Target, the archaeal hydrogenase maturation factor HypA: MIHELQIASNLMQAVLEAAAGYDGVKKVEEVHLSIGRLTFVGEEQLRFCWQAVTEERELLKGSKLVISEEEVKVKCTSCGYQGDLEVKEDPLYHYMLPAFACPGCGSKVEIESGMGIMVRNVKLMVEDPEDDGDG

Starting minibinder: GKPYLNVSLFNLDLLGSKPKTKNLKMSVELEAEEETEKTREAKRRLQELNEEMKGSSPEEVRIRVRELLREFLA

Backbone model:
């Protein structure tokens, strides 16, 4: 809950900055983000926090989070392995970096994806030039 | 129909106590369900702007996009 609240607050700040200053933007309709599997962020908790932090802001009120999950991809520069890395749900697994060893050669792999929360895009509804709007 | 801006944000990581917006890269596209001459022109100009503004700060991109959007909405 507290972790997701901080993420939602950071997201709100970023979305406000992306939308700020554009005359004619009526509302933020959708916010698209990618959540890495290694973050273990609770999607339902994040949506709840998003509603809470945006409720008092007319620009953001009612906007929807469109969330995709980013799989863990790794690359081994020693043997050229490139592919998925299976994530085990064992608490010790999270504390032991050796679980990121190349399945082909045992060398340390470079994590290409799965560890971040990234904003992909923001869909902003604008006034139709043929529409007088709310006047 | 209703047009919308699709603002793509790059290099924005939400983990941590403060988002890192200094190196944020943006591109902005205009989309509409109904294509009019006005939306087609605005879409073309935004594509040109995105190419011109590669490497520019988010503030510079926002200013240019705002000017273009005001013309589109006029």
């Amino acid at each position: 809950m507290i972790h997701e609240l901080q993420i939602a607050s950071n997201l709100m700040q970023a979305v406000l900055e992306a939308a700020a200053g554009y005359d004619g933007v009526k509302k933020v309709e959708e916010v698209h983000l990618s959540i890495g599997r290694l973050t273990f962020v609770g999607e339902e908790q994040l949506r709840f926090c998003w509603q809470a932090v945006t409720e008092e802001r007319e620009l953001l009120k009612g906007s929807k989070l469109v969330i995709s999950e980013e799989e863990v991809k790794v690359k081994c520069t020693s043997c050229g392995y490139q592919g998925d890395l299976e994530v085990k749900e064992d608490p010790l697994y999270h504390y032991m970096l050796p679980a990121f060893a190349c399945p082909g050669c045992g060398s340390k792999v470079e994590i290409e994806s799965g560890m971040g929360i990234m904003v992909r895009n923001v869909k902003l509804m604008v006034e139709d030039p043929e529409d007088d709007g709310d006047g | 129909g209703k047009p919308y801006l699709n603002v793509s944000l790059f290099n924005l990581d939400l983990l941590g106590s403060k988002p890192k917006t200094k190196n944020l890269k943006m591109s902005v596209e205009l989309e509409a369900e109904e294509e009019t001459e006005k939306t087609r022109e605005a879409k073309r100009r935004l594509q040109e702007l995105n190419e011109e503004m590669k490497g520019s700060s988010p503030e510079e991109v926002r200013i240019r996009v705002r000017e273009l959007l005001r013309e589109f909405l006029a």

All structures and binding outcomes described here come from computational prediction and are not measurements.

## Variant 1: L73Y

L73Y underperforms the starting design in silico and is dropped. Leu73, in the binder's second helix, rests against target Gly24, Glu127 and Pro129. With tyrosine there, the binder cannot be placed reliably. The larger, hydroxyl-bearing ring may fit this spot poorly, though there are no new contacts to confirm it.

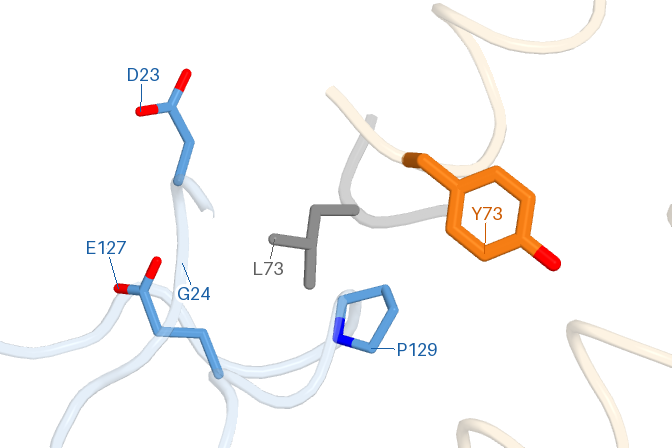
L73Y overlaid on the parent's pose near target Asp23, Gly24, Glu127 and Pro129, with the old side chain gray, the new one orange and target residues blue. The close-ups each come from a single predicted structure, whose polar contacts are dashed; only those that persist from model to model count as bonds in the text.

## Variant 2: N6I/K18G/R62Q

In silico, N6I/K18G/R62Q is on a par with the parent sequence, which stays in place. Binder Ile6 still touches target Asn121 but cannot make the side-chain hydrogen bond that Asn6 did. Gly18 gives up the lysine's faint contact with target Asn10, and Gln62 only grazes target Tyr22, against which Arg62 lay. Elsewhere, binder Tyr4 gains target Glu29 and Met125 while the binder's loop loses backbone hydrogen bonds to Asn10, so gains and losses may cancel.

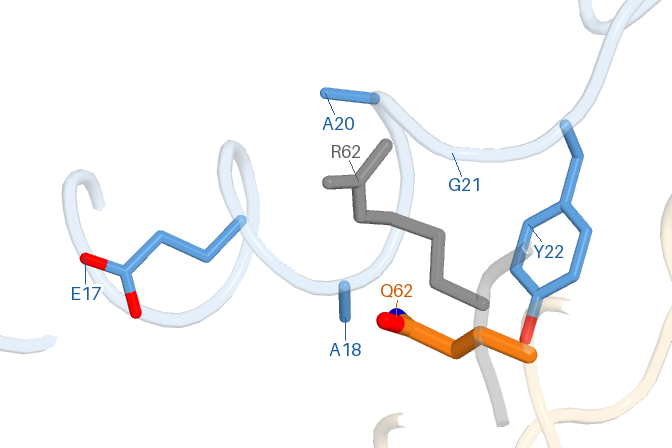
R62Q beside target Glu17, Ala18, Gly21 and Tyr22.

## Variant 3: K2R

K2R underperforms in silico and is set aside. Lys2, at the start of the binder's first strand, has no consistent contact with the target, yet arginine leaves the binding position uncertain. The swap preserves the charge, and the contacts do not explain the result.

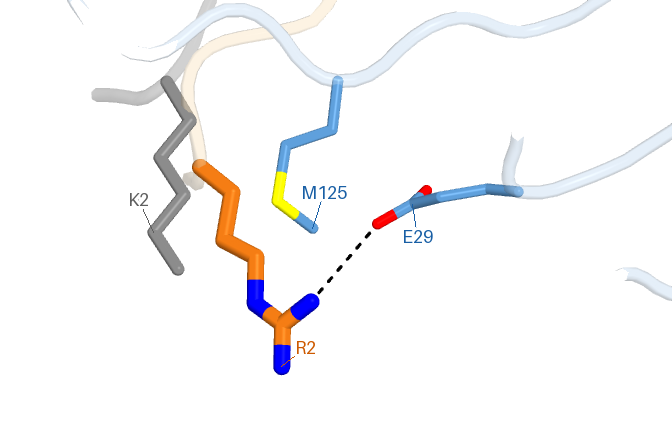
K2R near target Glu29 and Met125.

## Variant 4: K38R

K38R outperforms the parent sequence in silico and replaces it. Lys38, in the binder's first helix, touches target Pro129, whereas Arg38 has no regular partner on the target. Binder Arg66 gains a hydrogen bond to the backbone of target Gly21, while contacts with target Ala18 and Asp128 fade. Any benefit appears to be indirect.

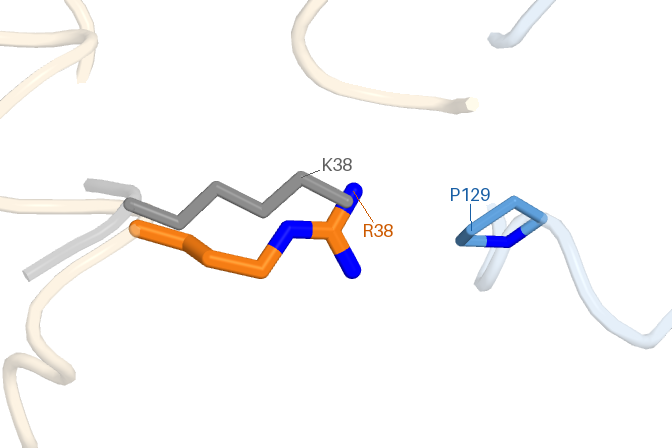
K38R near target Pro129.

## Variant 5: L14T/G16R/P19F

L14T/G16R/P19F underperforms by a wide margin in silico and is discarded. All three changes lie in the binder's loop. Leu14 nestles among target Ile7, Leu11, Ile117 and Val119, the Gly16 backbone hydrogen-bonds to target Asn10, and Pro19 lies against target Asn10 and Gln13. The variant has no dependable binding position. A small, polar threonine could underfill the hydrophobic patch, and replacing glycine and proline could reshape the loop, but these effects cannot be separated.

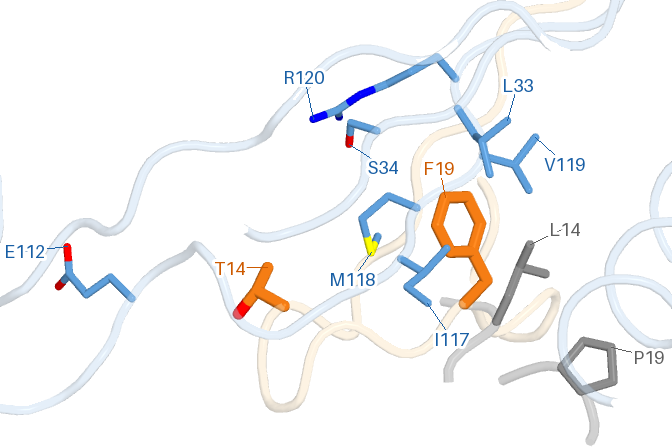
L14T and P19F overlaid on the parent's pose, with target residues including Ile117, Met118, Val119 and Arg120.

## Variant 6: P3S/L5V/K18H

With P3S/L5V/K18H, the design strongly underperforms in silico, and the parent sequence is kept. Binder Pro3 and Leu5 pair through their backbones with target Val126 and Leu124, and the Leu5 side chain reaches those residues and Tyr22. Binder Lys18 only brushes target Asn10. No clear arrangement emerges for the variant. Valine's shorter reach is one possible cause, though it is not tested alone.

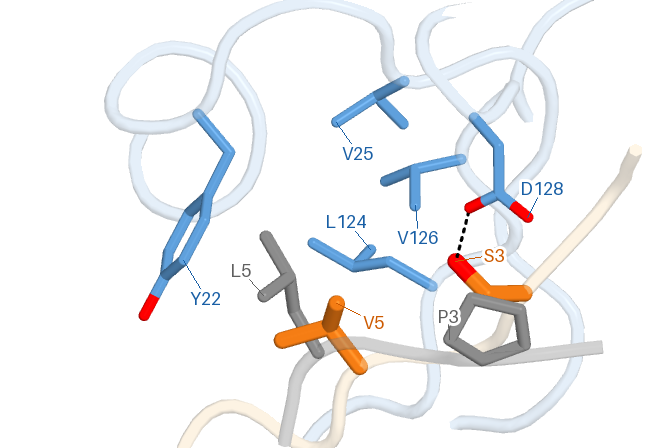
L5V and P3S beside target Tyr22, Leu124, Val126 and Asp128.

## Variant 7: P3F/L12F/L14I

P3F/L12F/L14I outperforms by a wide margin in silico and becomes the parent sequence. Binder Phe3 keeps the backbone pairing with target Val126 and adds packing against Val126 and Asp128. Phe12 holds target Val119, as leucine did, and also reaches Ala14 on the target's helix. Ile14 retains its backbone hydrogen bonds and stays against target Leu11, Ile117 and Val119.

The aromatic rings plausibly bury more nonpolar surface while leaving the pairing intact, although no single change can take the credit. The gain comes even as binder Asn6 loses hold of target Asn121.

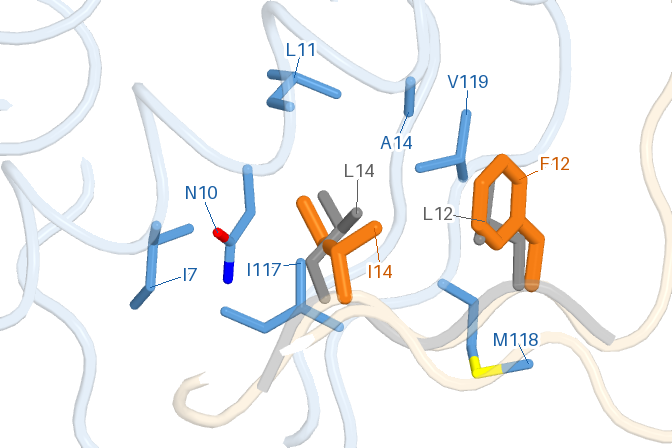
L14I and L12F among target Ile7, Asn10, Leu11, Ala14, Ile117 and Val119.

## Variant 8: L9Y

In silico, L9Y outperforms the parent sequence and is carried forward. Like leucine, binder Tyr9 lies against target Val119 and pairs with the backbone of Arg120. Further along the strand, binder Asn6 regains its hydrogen bond to target Asn121. Tyrosine suits strands and may steady this one, but its own unchanged partners offer no explanation.

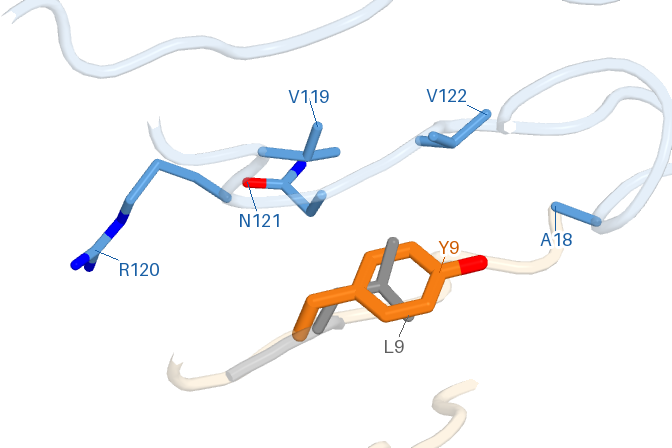
L9Y beside target Ala18, Val119, Arg120 and Val122.

## Variant 9: V7L

V7L matches the parent sequence in silico and is not adopted. Binder Val7 pairs with the backbone of target Val122. Leucine preserves that pairing, extends to target Tyr22 and Leu124, and adds a backbone hydrogen bond to Asn121. However, binder Leu5 loses its packing with Leu124 and binder Asn6 lets go of Asn121, suggesting that contacts are mostly redistributed.

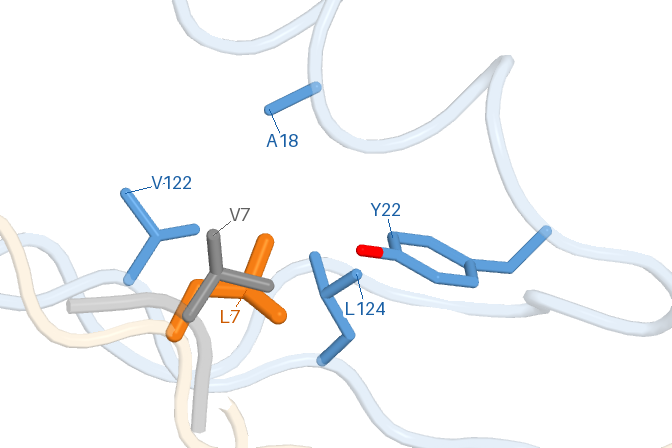
V7L among target Ala18, Tyr22, Val122 and Leu124.

## Variant 10: K2R

Applied to the current parent sequence, K2R makes no appreciable difference in silico and is not kept. Binder Lys2 now touches target Met125, and arginine does the same, while binder Asn6 loses target Asn121. This change underperformed in variant 3, so its effect seems to depend on the surrounding sequence.

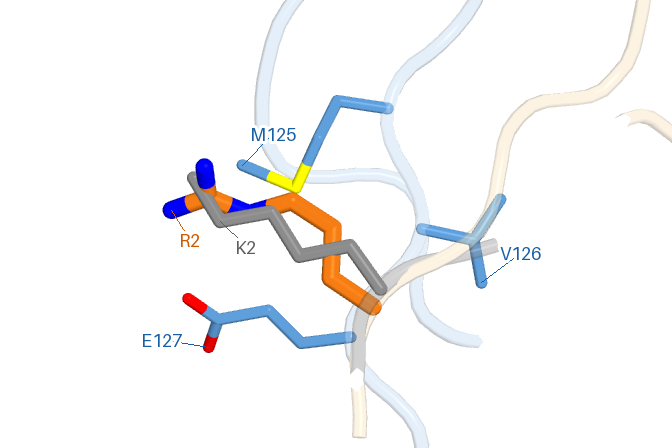
K2R beside target Met125, Val126 and Glu127.

## Variant 11: K2R/N6T/I14M/L73F

K2R/N6T/I14M/L73F outperforms in silico and takes over as the parent sequence. Binder Arg2 stays against target Met125 and now forms a salt bridge with Glu127. Thr6 touches target Asn121 without asparagine's hydrogen bond. Met14 keeps target Leu11, Ile117 and Val119, trading Ile7 and a backbone hydrogen bond to Asn10 for packing against Asn10, which binder Ser17 now hydrogen-bonds. Phe73 only skims target Asp128 and Pro129, having a looser hold on the proline than leucine had.

The salt bridge and methionine's flexible, nonpolar chain may both help. Since K2R alone was neutral, the gain probably needs at least one of the other changes.

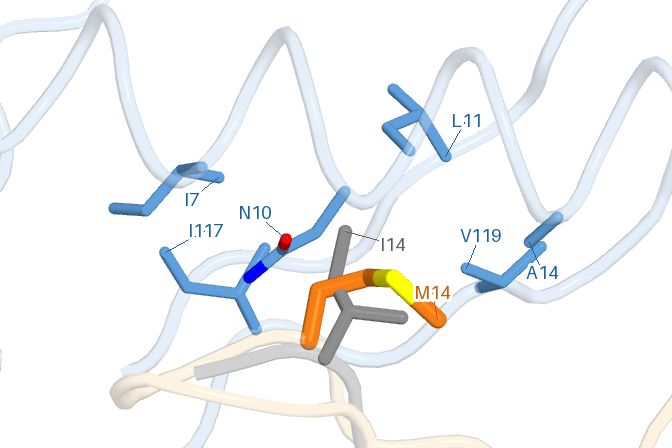
I14M among target Ile7, Asn10, Leu11, Ile117 and Val119.

## Variant 12: V7E/Y9F/F12M/G16T

V7E/Y9F/F12M/G16T underperforms heavily in silico and goes no further. In the parent sequence, binder Val7, Tyr9 and Phe12 pair with the target's strand, and Gly16 hydrogen-bonds to target Asn10. The variant's placement is too uncertain to assign contacts. Glutamate is a suspect, since it puts a charge where leucine met target Tyr22, Val122 and Leu124, but the other changes may contribute.

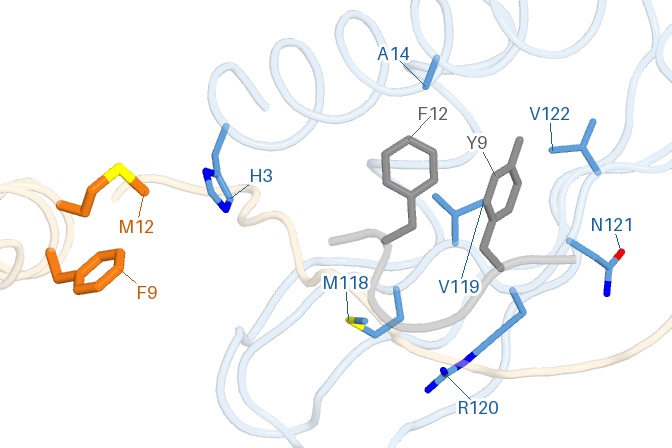
Y9F and F12M overlaid on the parent's pose, with target residues including Ala14, Val119, Arg120 and Val122.

## Variant 13: D13S/R66Y/F73N

In silico, D13S/R66Y/F73N greatly underperforms the parent sequence and is dropped. Binder Asp13 touches target Gly116 and Met118 and hydrogen-bonds to the Ile117 backbone, Arg66 bonds to the backbone of target Gly21, and Phe73 makes only light contact. The variant finds no well-defined position on the target. Serine may be too short and tyrosine the wrong shape to keep those bonds, though neither is isolated.

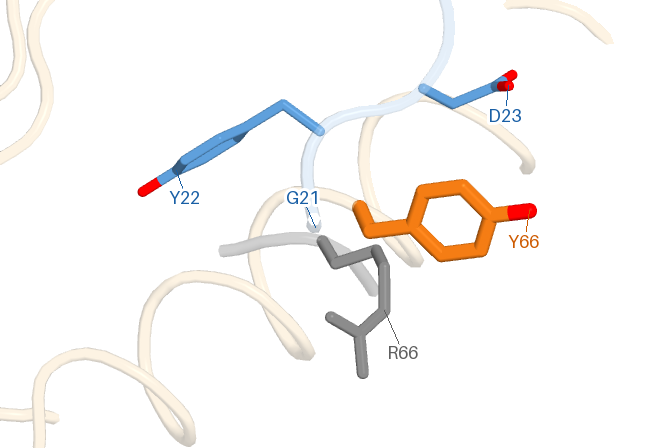
R66Y near target Gly21, Tyr22 and Asp23.

## Variant 14: F3L/L5F/L15V/R66V

F3L/L5F/L15V/R66V markedly underperforms in silico, leaving the parent sequence unchanged. Binder Phe3 and Leu5 cover target Val126, with Leu5 also meeting Tyr22. Leu15 lies against target Gly116 and Ile117, and Arg66 bonds to target Gly21. The new complex is not predicted with any certainty. Moving the ring from position 3 to 5 may spoil the fit, and valine cannot make arginine's side-chain hydrogen bond, but the cause remains open.

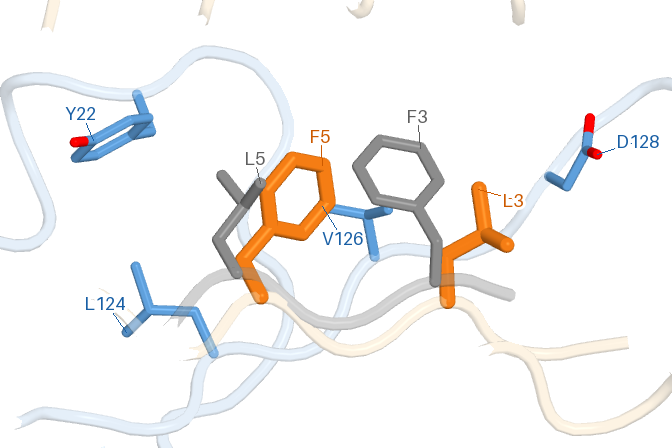
L5F and F3L beside target Tyr22, Leu124, Val126 and Asp128.

## Variant 15: F3L/T6A/E31P

The combination F3L/T6A/E31P underperforms severely in silico and is discarded. Binder Phe3 and Thr6 touch target Val126 and Asn121, respectively, while Glu31 in the binder's second strand has no lasting target contact. The variant yields no trustworthy binding position. Besides shrinking the side chains at 3 and 6, it puts proline in a strand, where the missing backbone NH could disturb the binder's own fold.

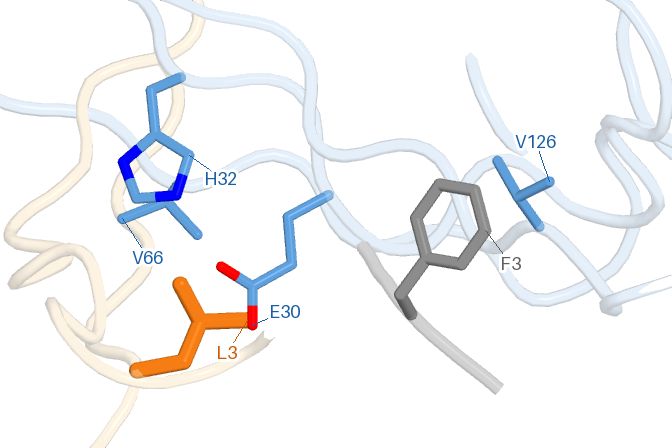
F3L overlaid on the parent's pose, with target Glu30, His32, Val66 and Val126.

## Variant 16: V7I

V7I underperforms by a large margin in silico and is not kept. Binder Ile7 maintains the pairing with target Val122 and adds contact with Tyr22 and Leu124. Further along, though, binder Tyr9 and Phe12 lose their backbone hydrogen bonds to target Arg120 and Val119, and Tyr9 shifts toward Tyr22.

Leucine, of the same size, was tolerated here in an earlier parent sequence. Isoleucine's extra bulk combined with branching next to the backbone may therefore be what displaces the strand.

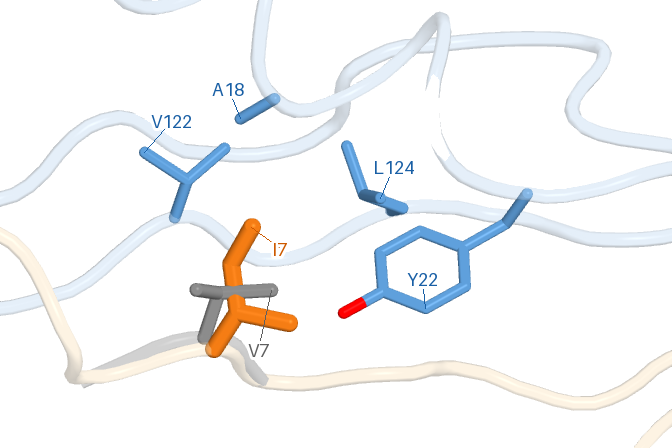
V7I among target Ala18, Tyr22, Val122 and Leu124.

## Variant 17: Y9R/L15Y/E31D

Y9R/L15Y/E31D substantially underperforms in silico, so the parent sequence stands. Binder Arg9 still pairs with target Arg120 but loses tyrosine's packing against Val119. Tyr15 gives up leucine's contacts with target Gly116 and Ile117, and position 31 remains disengaged. Binder Phe12 and Asp13 also lose their hydrogen bonds to the target's backbone. The loop appears to peel away, perhaps because nonpolar packing is lost on both sides of it.

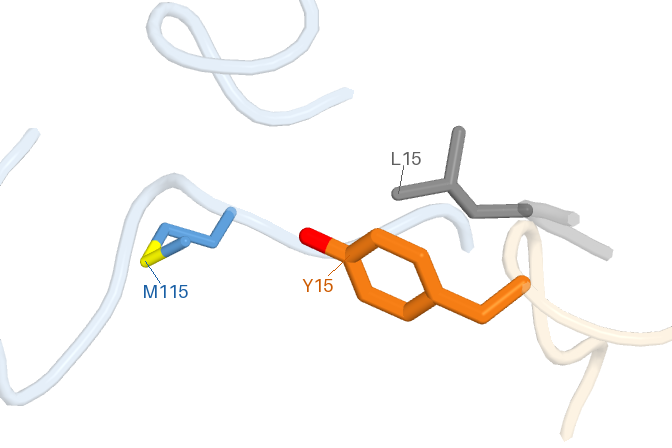
L15Y near target Met115, with the parent binder overlaid on the variant's pose.

## Final design

Variant 11 is the best overall. It carries K2R/P3F/N6T/L9Y/L12F/L14M/K38R/L73F relative to the starting design, far outperforms it in silico, and has a confidently predicted interface.

Final sequence: GRFYLTVSYFNFDMLGSKPKTKNLKMSVELEAEEETERTREAKRRLQELNEEMKGSSPEEVRIRVRELLREFFA

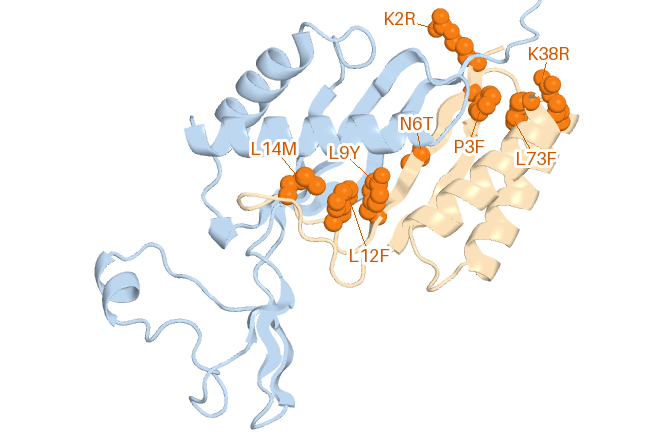
The whole final complex, with the target pale blue, the binder pale orange and side chains that differ from the start as orange spheres.

## What the target asks of a binder

The predictions favor continuous backbone pairing along the target's strand. Binder positions 3, 5, 7 and 9 pair with target Val126, Leu124, Val122 and Arg120, and loop positions 12 and 14 continue onto Val119 and Ile117.

The favored side chains here are largely hydrophobic: phenylalanine at 3 over target Val126, leucine at 5 by Tyr22, valine or leucine at 7, tyrosine at 9 against Val119, and phenylalanine at 12 between Val119 and Ala14. Position 14 takes leucine, isoleucine or methionine against target Leu11, Ile117 and Val119, followed by Leu15. Several of these preferences rest on changes made together.

Polar contacts line the edges of the predicted interface. Binder Arg2, Arg38 and Arg70 form salt bridges with target Glu127, Asp128 and Asp23. Binder Asp13 and Arg66 bond to the target's backbone at Ile117 and Gly21, and the backbone of binder Gly16 and Ser17 engages target Asn10.

The predictions disfavor isoleucine at 7 and, in the starting design, tyrosine at 73. Less certainly, they argue against polar or charged residues at 7, 9 and 14, resizing Leu5 or Leu15, replacing Gly16, and proline in the binder's second strand. Extra side-chain contact is not expected to improve binding when it costs backbone pairing.